# Substitutions in a nanobody against a bacterial NAD(P)H-dependent oxidoreductase

The target, a bacterial NAD(P)H-dependent oxidoreductase: MEEKVLVISGHPDLSQSFANKIILEELQTRLPNAILVYLDKLYRNYQINVEMEQQRLEEADIIVLQFPFFWYGIPALMKKWMEDVFIHGFSHGSTGNKLSGKKLIISFTSGAPEHLYQHGESQNYTIDEFLYPLKQFSNLCGMKWQGYVYSGGLSYQSRHDNEKLKLMQEKAISHAEKLADQILISLK

The starting nanobody, numbered sequentially along its chain: EVQLVESGGGLVQPGGSLRLSCAASGRIDSSGPAGWYRQAPGKGRELVAGIRGSGRPFGYADSVKGRFTISRDNAKNTLYLQMNSLRPEDTAVYYCAFPGSSDVVVVGPSYFYWGQGTLVTVSS

Predicted complex (target, then binder):
Amino acid sequence: MEEKVLVISGHPDLSQSFANKIILEELQTRLPNAILVYLDKLYRNYQINVEMEQQRLEEADIIVLQFPFFWYGIPALMKKWMEDVFIHGFSHGSTGNKLSGKKLIISFTSGAPEHLYQHGESQNYTIDEFLYPLKQFSNLCGMKWQGYVYSGGLSYQSRHDNEKLKLMQEKAISHAEKLADQILISLK
Amino acid sequence: EVQLVESGGGLVQPGGSLRLSCAASGRIDSSGPAGWYRQAPGKGRELVAGIRGSGRPFGYADSVKGRFTISRDNAKNTLYLQMNSLRPEDTAVYYCAFPGSSDVVVVGPSYFYWGQGTLVTVSS
């Protein structure tokens, strides 16, 4: 009846997160039927339960990857999850079509402000360009890329300034609203 | 075991007001977000308003902004929804939800505790 939403949190330690923690908490309240998997709590030792994660993926209709932008990509823990779980015979290969047709949404944050992700600015490349590897990952697995939700300027150093903290909270809450809206659009 | 007791629903004329209450007993995560939801006949359940453990509201549905106010009393584990300027389209069963323990590593539908619902009918 209702399409199933799976959200994978890739932050390596949410107790040390400001934005990702708020985004996930807000999203959970907005979409109380979504399944949220906290990789940092499950797999602190980086040893992934492949069968369990594959089962969650098979049951999902929409997969959301929520993470901080670490070194222009997904954090190491989420990368480990991806490499261990998305194997030949499951996600790709002649017998690996278990994810075909499932929808993929990318949701992420950066410390650097959005405007720096341009040619000629300090980050040199656009967010769209940095996402090409994830888009190709989606294509190889036969998933339907639904786009992304992105917020920049969410610096941990700003947590000690009350004005900046309020702005960061508002930005993270707005991010969660946009993410929930994009999920609801994709459920159609 | 957590039990939620909702009250304050009923029949009211357009333009009227109601105050919903939801008292939680048992172990809830008072630091986690809670919310009021509603389900009109033939429609899915929607978030009306959420509120963080700090008491900061969020996620007011566009249709209720400026008319509804969510609040909470953490000492009493009670969630409130003040509904003013009620309209016929606000007619629905209203549900409160509180999160369980925040220590779970996978959360889903069973993570929230739900009330049984209280009917609000707005008609002349």

All structures here, and every gain, loss or lack of change in binding, are computed estimates rather than measurements.

1. What happens with aspartate in place of Val106 and histidine in place of Tyr111, both in the binder's CDR3? Predicted binding is reduced, and the starting design remains the incumbent. Val106 lightly touches the target's Ile35, Leu36, Val37, Leu42 and Arg56, while Tyr111 rests against the target's Gln28. A carboxylate may be unwelcome on that mostly hydrophobic patch, but the candidate has no reliable pose to confirm it.

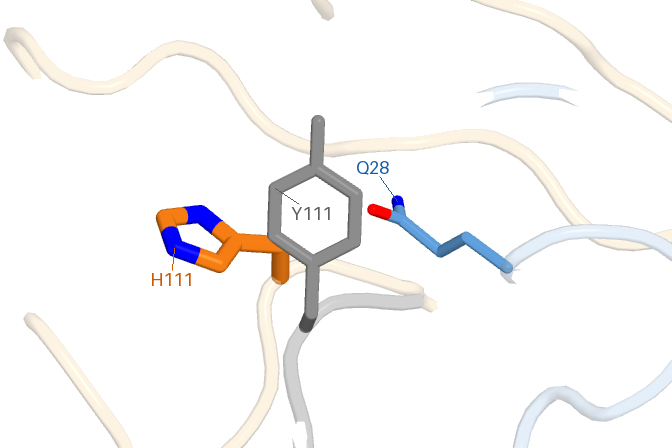
Histidine in place of Tyr111 near the target's Gln28, overlaid on the earlier pose, with the old side chain gray, the new one orange and the target blue. The close-ups each come from a single predicted structure, whose polar contacts are dashed; the text counts only contacts that most of the models share.

2. How does the binder fare with threonine in place of Arg56 in CDR2, plus isoleucine in place of both Ser102 and Val104 and lysine in place of Tyr111 in CDR3? It is less likely to bind, by the model, so the incumbent stays. Originally, Ser102 makes a backbone hydrogen bond to the target's Lys41, Tyr111 lies against its Gln28, and the other two residues only graze it. The candidate cannot be placed with confidence, and the contacts do not reveal which substitution is responsible.

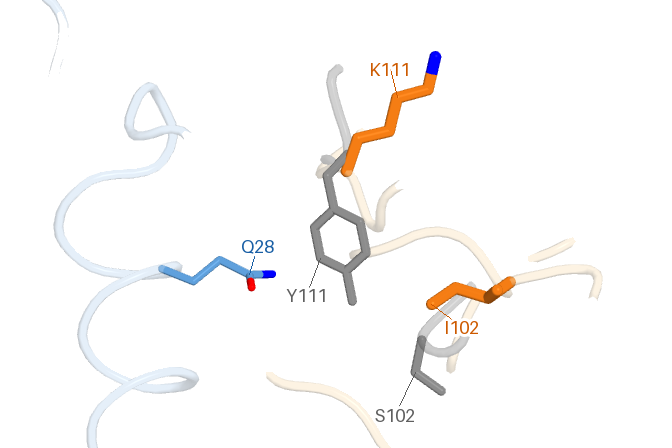
Isoleucine in place of Ser102 and lysine in place of Tyr111, overlaid on the earlier pose with the target's Gln28.

3. What comes of aspartate in place of Ser31 and arginine in place of Gly32 in CDR1, with glutamate in place of Asp103 in CDR3? The set is expected to enhance affinity greatly, and this candidate becomes the incumbent. None of the old residues has a steady contact, nor does Asp31. Arg32, however, brushes the target's Glu25, and the longer Glu103 just reaches its Lys41 and Arg44. Both approach opposite charges, which may help, though neither is tested alone. The binder also gains packing through Arg52, Val106 and Phe112, against the target's Ile22, Arg56 and Thr29 respectively.

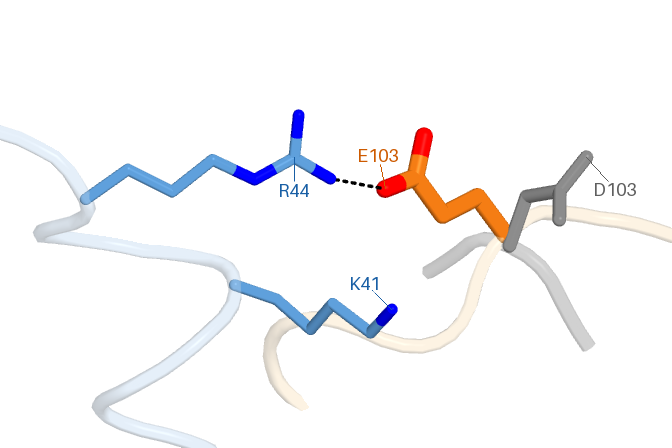
Glutamate in place of Asp103, with the target's Lys41 and Arg44.

4. What is the effect of histidine in place of Ala34 in CDR1 and isoleucine in place of Ser102 in CDR3? Predicted binding is improved, and both substitutions are carried forward. His34 gives up alanine's faint contact with the target's Thr29. Ile102 makes a backbone hydrogen bond to the target's Lys41, which the incumbent's serine lacks. The binder's Pro33 gains packing on the target's Thr29, and its Arg45 a backbone hydrogen bond to Asn33, but its Arg52 and Arg56 lose salt bridges to the target's Glu25 and Glu170. These mixed changes do not clearly explain the gain.

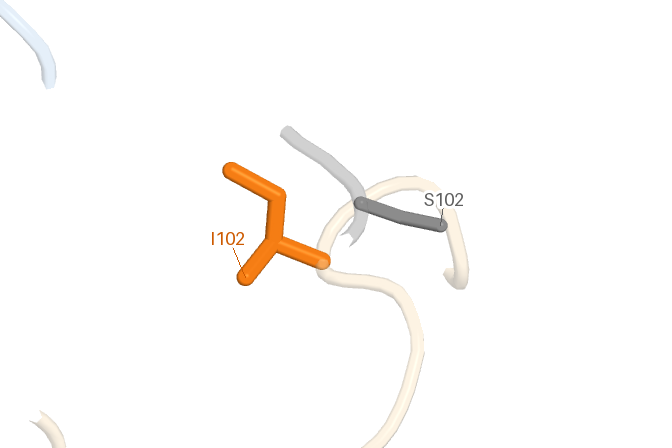
Isoleucine in place of Ser102, with the earlier binder overlaid on the candidate's pose.

5. What about glutamate in place of Arg32 in CDR1, with threonine in place of Val104 and histidine in place of Tyr111 in CDR3? Predicted binding is sharply reduced, and the incumbent holds. In the incumbent, Arg32 forms a salt bridge with the target's Glu25, and Tyr111 hydrogen-bonds to the same residue. Val104 only skims the target's Lys41. No dependable pose emerges for the candidate, but reversing the charge at position 32 could turn attraction to Glu25 into repulsion.

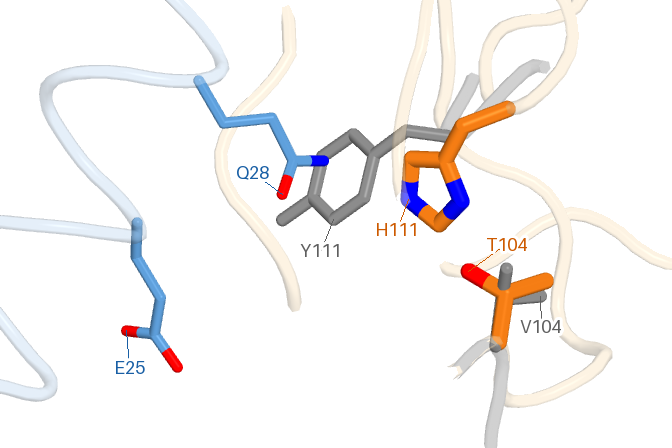
Histidine in place of Tyr111 and threonine in place of Val104, with the target's Glu25 and Gln28.

6. How does the model treat glutamine in place of Pro33 in CDR1, leucine in place of Phe58 in CDR2, and glycine in place of Val106 and arginine in place of Gly108 in CDR3? It finds the candidate far less likely to bind, so none is kept. Pro33 and Phe58 together cover the target's Glu25, Thr29 and Arg30, and Val106 packs against its Val37 and Arg56. Gly108 lies close to the target's Ala34 and Ile35. Lost packing and crowding by the new arginine are both plausible, but the candidate's pose is too uncertain to say.

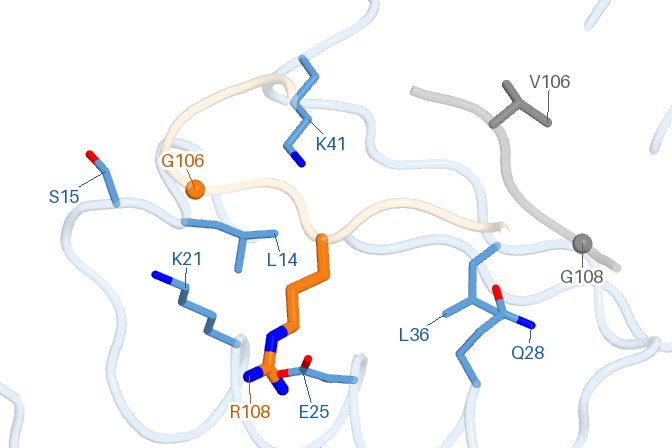
Glycine in place of Val106 and arginine in place of Gly108, overlaid on the earlier pose with target residues including Gln28, Leu36 and Lys41.

7. What follows from asparagine in place of Arg32 in CDR1 and phenylalanine in place of both Val107 and Tyr111 in CDR3? They are expected to reduce affinity greatly, leaving the incumbent in place. Asparagine cannot form Arg32's salt bridge with the target's Glu25, and phenylalanine lacks the hydroxyl that Tyr111 offers it. Val107 packs on the target's Leu36 and pairs with it backbone to backbone, where a bulky ring might fit poorly. Without a credible pose, these remain inferences.

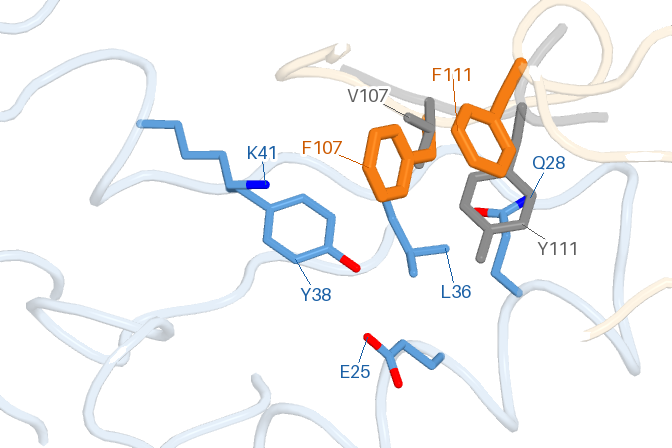
Phenylalanine in place of Val107 and Tyr111, with target residues including Glu25, Gln28, Leu36 and Tyr38.

8. What results from threonine in place of Ile28 in CDR1, with glutamate in place of Ser101, alanine in place of Ser110 and lysine in place of Tyr111 in CDR3? This candidate is more likely to bind, by the model, and takes over as the incumbent. Position 28 has no steady contact before or after. Lys111 gives up tyrosine's contacts with the target's Glu25 and Gln28, while Ala110 now packs on Gln28 and Glu101 grazes it, where neither serine had a steady contact.

The pose also shifts. The binder's Gly100 gains a backbone hydrogen bond to the target's Gln28, and Ile102 leaves the target's Lys41 to pack on its Lys21 and Glu25. CDR3 slides by one residue along the target's strand, so the binder's Val106 and Gly108 replace Val105 and Val107 as backbone partners of the target's Tyr38 and Leu36. This new seating may explain the gain, though no single substitution can be credited.

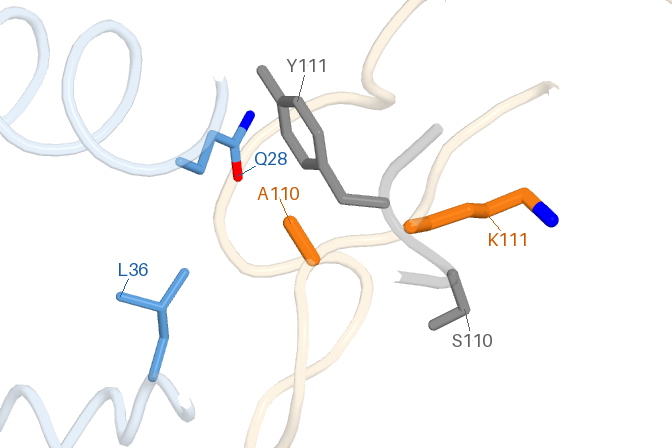
Alanine in place of Ser110 and lysine in place of Tyr111, with the target's Gln28 and Leu36 and the earlier binder overlaid on the candidate's pose.

9. What do valine in place of Pro33 in CDR1 and aspartate in place of Glu103 in CDR3 do? Predicted binding falls steeply, and the incumbent stands. Valine keeps proline's packing on the target's Thr29. Glu103 lies against the target's Leu14, Tyr38 and Lys41, despite the like charge of its nearby Asp40, whereas Asp103 makes only a backbone hydrogen bond to Lys41. The shorter side chain may lack the reach for that packing, although losing proline's rigidity could also matter.

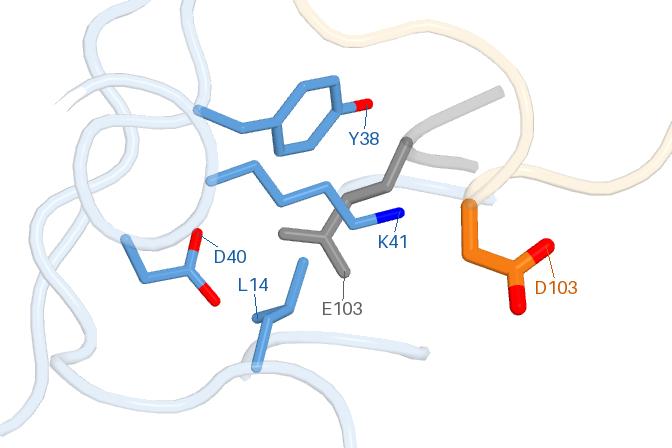
Aspartate in place of Glu103, with the target's Leu14, Tyr38, Asp40 and Lys41.

10. What happens with isoleucine in place of Thr28 in CDR1, plus serine in place of Glu101, isoleucine in place of Val104 and glutamine in place of Ala110 in CDR3? The candidate is much less likely to bind, by the model, and is set aside. Position 28 still has no steady contact, and Ile104 gains only a faint one with the target's Tyr38. Positions 101 and 110 lose touch with the target's Gln28, as does Gly100, and Ile102 comes off the target's Lys21 and Glu25. The loop seems to lose its hold on this helix, perhaps because glutamine is too large for alanine's spot.

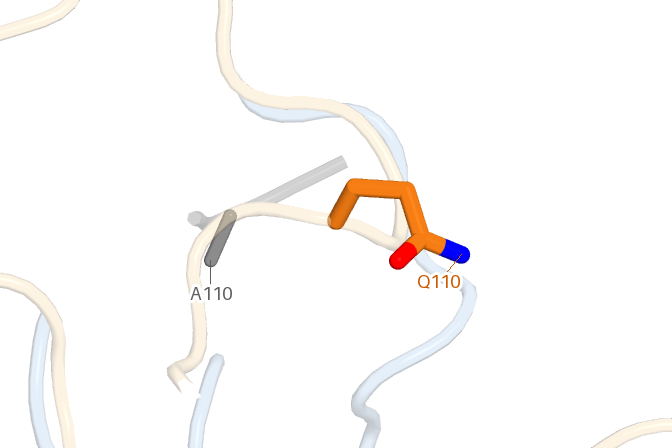
Glutamine in place of Ala110, with the earlier binder overlaid on the candidate's pose.

11. How does CDR3 respond to serine in place of both Glu103 and Gly108? The pair is expected to reduce affinity substantially, so the incumbent is retained, and the candidate has no trustworthy pose. Serine is probably too short to reproduce Glu103's packing on the target's Leu14, Tyr38 and Lys41. Gly108 pairs its backbone with the target's Leu36, and even a small side chain might disturb that close approach.

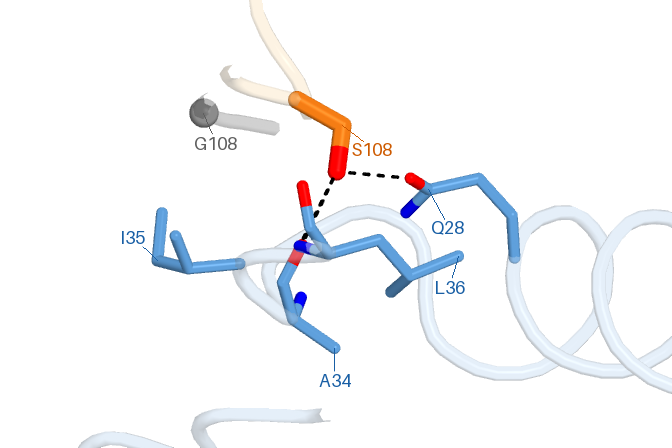
Serine in place of Gly108, with the target's Gln28, Ala34, Ile35 and Leu36.

12. What comes of asparagine in place of Pro33 in CDR1, with lysine in place of Ile102, tryptophan in place of Glu103 and leucine in place of Phe112 in CDR3? Predicted binding is greatly reduced, and the incumbent carries on. Asn33 adds a hydrogen bond to the target's Glu26, Lys102 forms a salt bridge with its Glu25, and Trp103 spreads over much of the patch Ile102 occupied. However, position 102 no longer packs on the target's Leu14, Lys21 or Tyr38. Leu112 only skims the target's Pro32, Trp114 leaves it, and Gly100 loses its bond to the target's Gln28. The new contacts apparently cannot repay those losses.

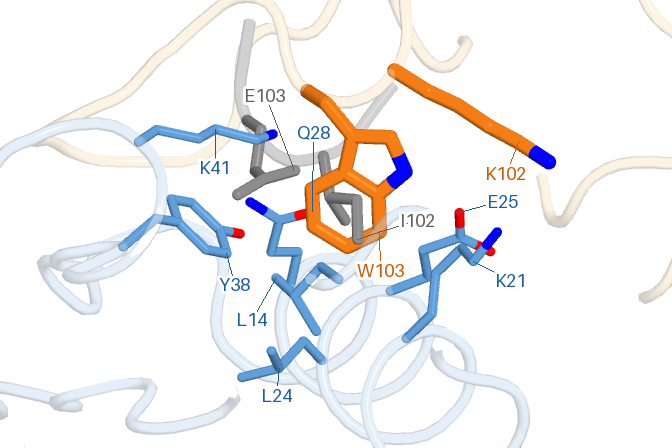
Tryptophan in place of Glu103 and lysine in place of Ile102, with target residues including Leu14, Lys21, Glu25 and Tyr38.

13. What about phenylalanine in place of Val106 and arginine in place of Pro109, both in CDR3? By the model, binding becomes far less likely, and neither is adopted. Phe106 preserves valine's backbone pairing with the target's Tyr38 and its packing on Lys41 and Leu42. Arg109 keeps proline's contact with the target's Ile35 and adds a hydrogen bond to the backbone of its Asn33. Yet the binder's Gly100, Ile102 and Glu103 lose contacts with the target's Gln28, Glu25 and Leu14 respectively. Extra bulk or lost rigidity may unsettle the rest of the loop.

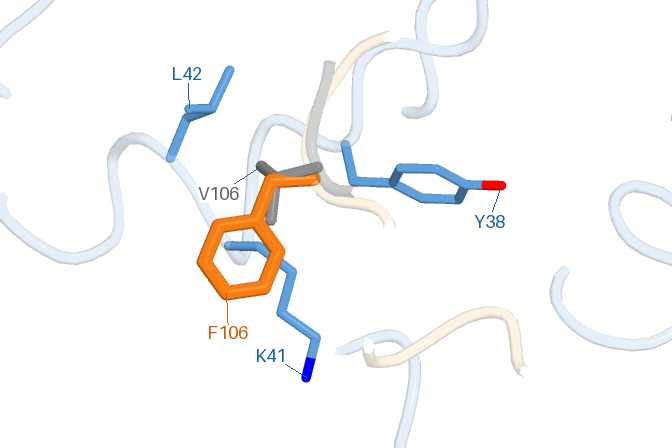
Phenylalanine in place of Val106, with the target's Tyr38, Lys41 and Leu42.

14. What is the effect of threonine in place of Val105, alanine in place of Gly108 and aspartate in place of Ala110, all in CDR3? They are expected to reduce affinity sharply, so the incumbent is unchanged. The pose shifts, and Thr105, where valine only brushed the target's Tyr38, now pairs with its backbone. Val107 takes over the pairing with the target's Leu36 from position 108, and Asp110 loses alanine's contact with the target's Gln28. The binder's Gly100 and Ile102 also lose contacts with the helix. This resembles the earlier alignment, suggesting that the incumbent's seating depends on very small residues at 108, 110 or both.

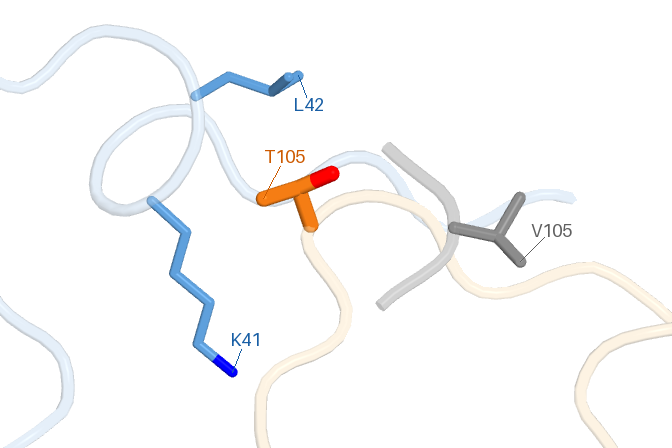
Threonine in place of Val105, with the target's Lys41 and Leu42 and the earlier binder overlaid on the candidate's pose.

15. How does the binder fare with glutamate in place of Phe58 in CDR2, and threonine in place of Val107 and tryptophan in place of Phe112 in CDR3? Predicted binding is much reduced, and the candidate is dropped. Phe58 rests on the target's Arg30, Val107 on its Val37, Leu42 and Arg56, and Phe112 on its Pro32. Two of these hydrophobic side chains become polar and the third grows. Any could be costly, but the pose is too uncertain to separate them.

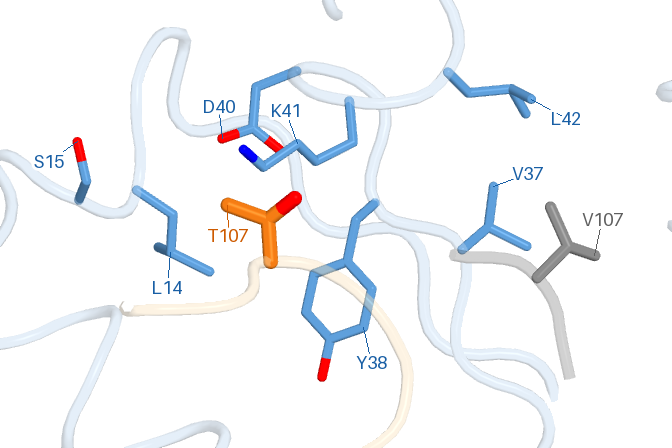
Threonine in place of Val107, overlaid on the earlier pose with target residues including Val37, Tyr38, Lys41 and Leu42.

16. What follows from methionine in place of His34 in CDR1, with serine in place of Glu101 and lysine in place of Ala110 in CDR3? This candidate is far less likely to bind, by the model, and the incumbent remains. None of the new residues has a steady contact, whereas His34 grazed the target's Thr29, and Glu101 and Ala110 touched its Gln28. The binder's Val105 returns to pairing with the target's Tyr38, and Glu103 comes away from the target's Leu14 and Tyr38. Again a larger residue at 110 accompanies a rearranged loop, though its effect is not isolated.

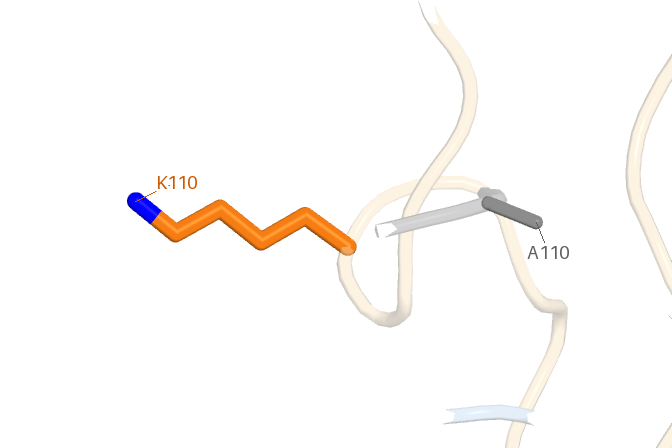
Lysine in place of Ala110, with the earlier binder overlaid on the candidate's pose.

The best design overall is candidate 8, which also carries the substitutions of candidates 3 and 4. It has a confidently modelled interface and is predicted to bind far better than the starting design.

Its sequence: EVQLVESGGGLVQPGGSLRLSCAASGRTDSDRPHGWYRQAPGKGRELVAGIRGSGRPFGYADSVKGRFTISRDNAKNTLYLQMNSLRPEDTAVYYCAFPGEIEVVVVGPAKFYWGQGTLVTVSS

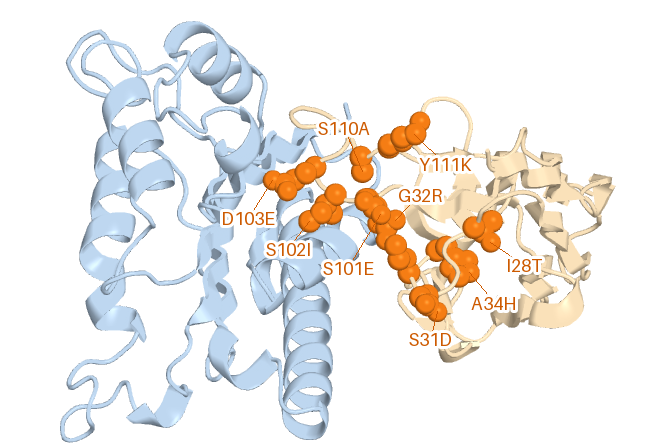
The whole final complex, with the target pale blue, the binder pale orange and the side chains that differ from the start as orange spheres.

Against this target, the predictions favor a CDR3 that runs along the target's strand, with the binder's Val106 and Gly108 pairing backbones with the target's Tyr38 and Leu36. They favor compact hydrophobic residues there: valines at 106 and 107 over the target's Val37 and Leu42, and proline at 109 on its Ile35. The same loop holds the neighboring helix, with Gly100 and a small Ala110 at the target's Gln28, and a hydrophobic Ile102 among its Leu14, Lys21, Glu25 and Tyr38. Beside it, glutamate at 103 has the length to reach the target's Leu14, Tyr38 and Lys41.

Around this core, the predictions favor keeping the binder's aromatic Tyr37, Phe112 and Trp114 on the target's Pro32, its Leu47 and Phe58 on Arg30, and its Pro33 on Thr29. A positive Arg52 supplies a salt bridge to the target's Glu26.

They disfavor any side chain at 108, large or charged residues at 110, bulky or polar replacements for the valines at 106 and 107, a shorter residue at 103, and giving up hydrophobic packing for a new salt bridge or hydrogen bond. Because every candidate combines substitutions, these preferences are inferred from groups of changes and are not established for any position alone.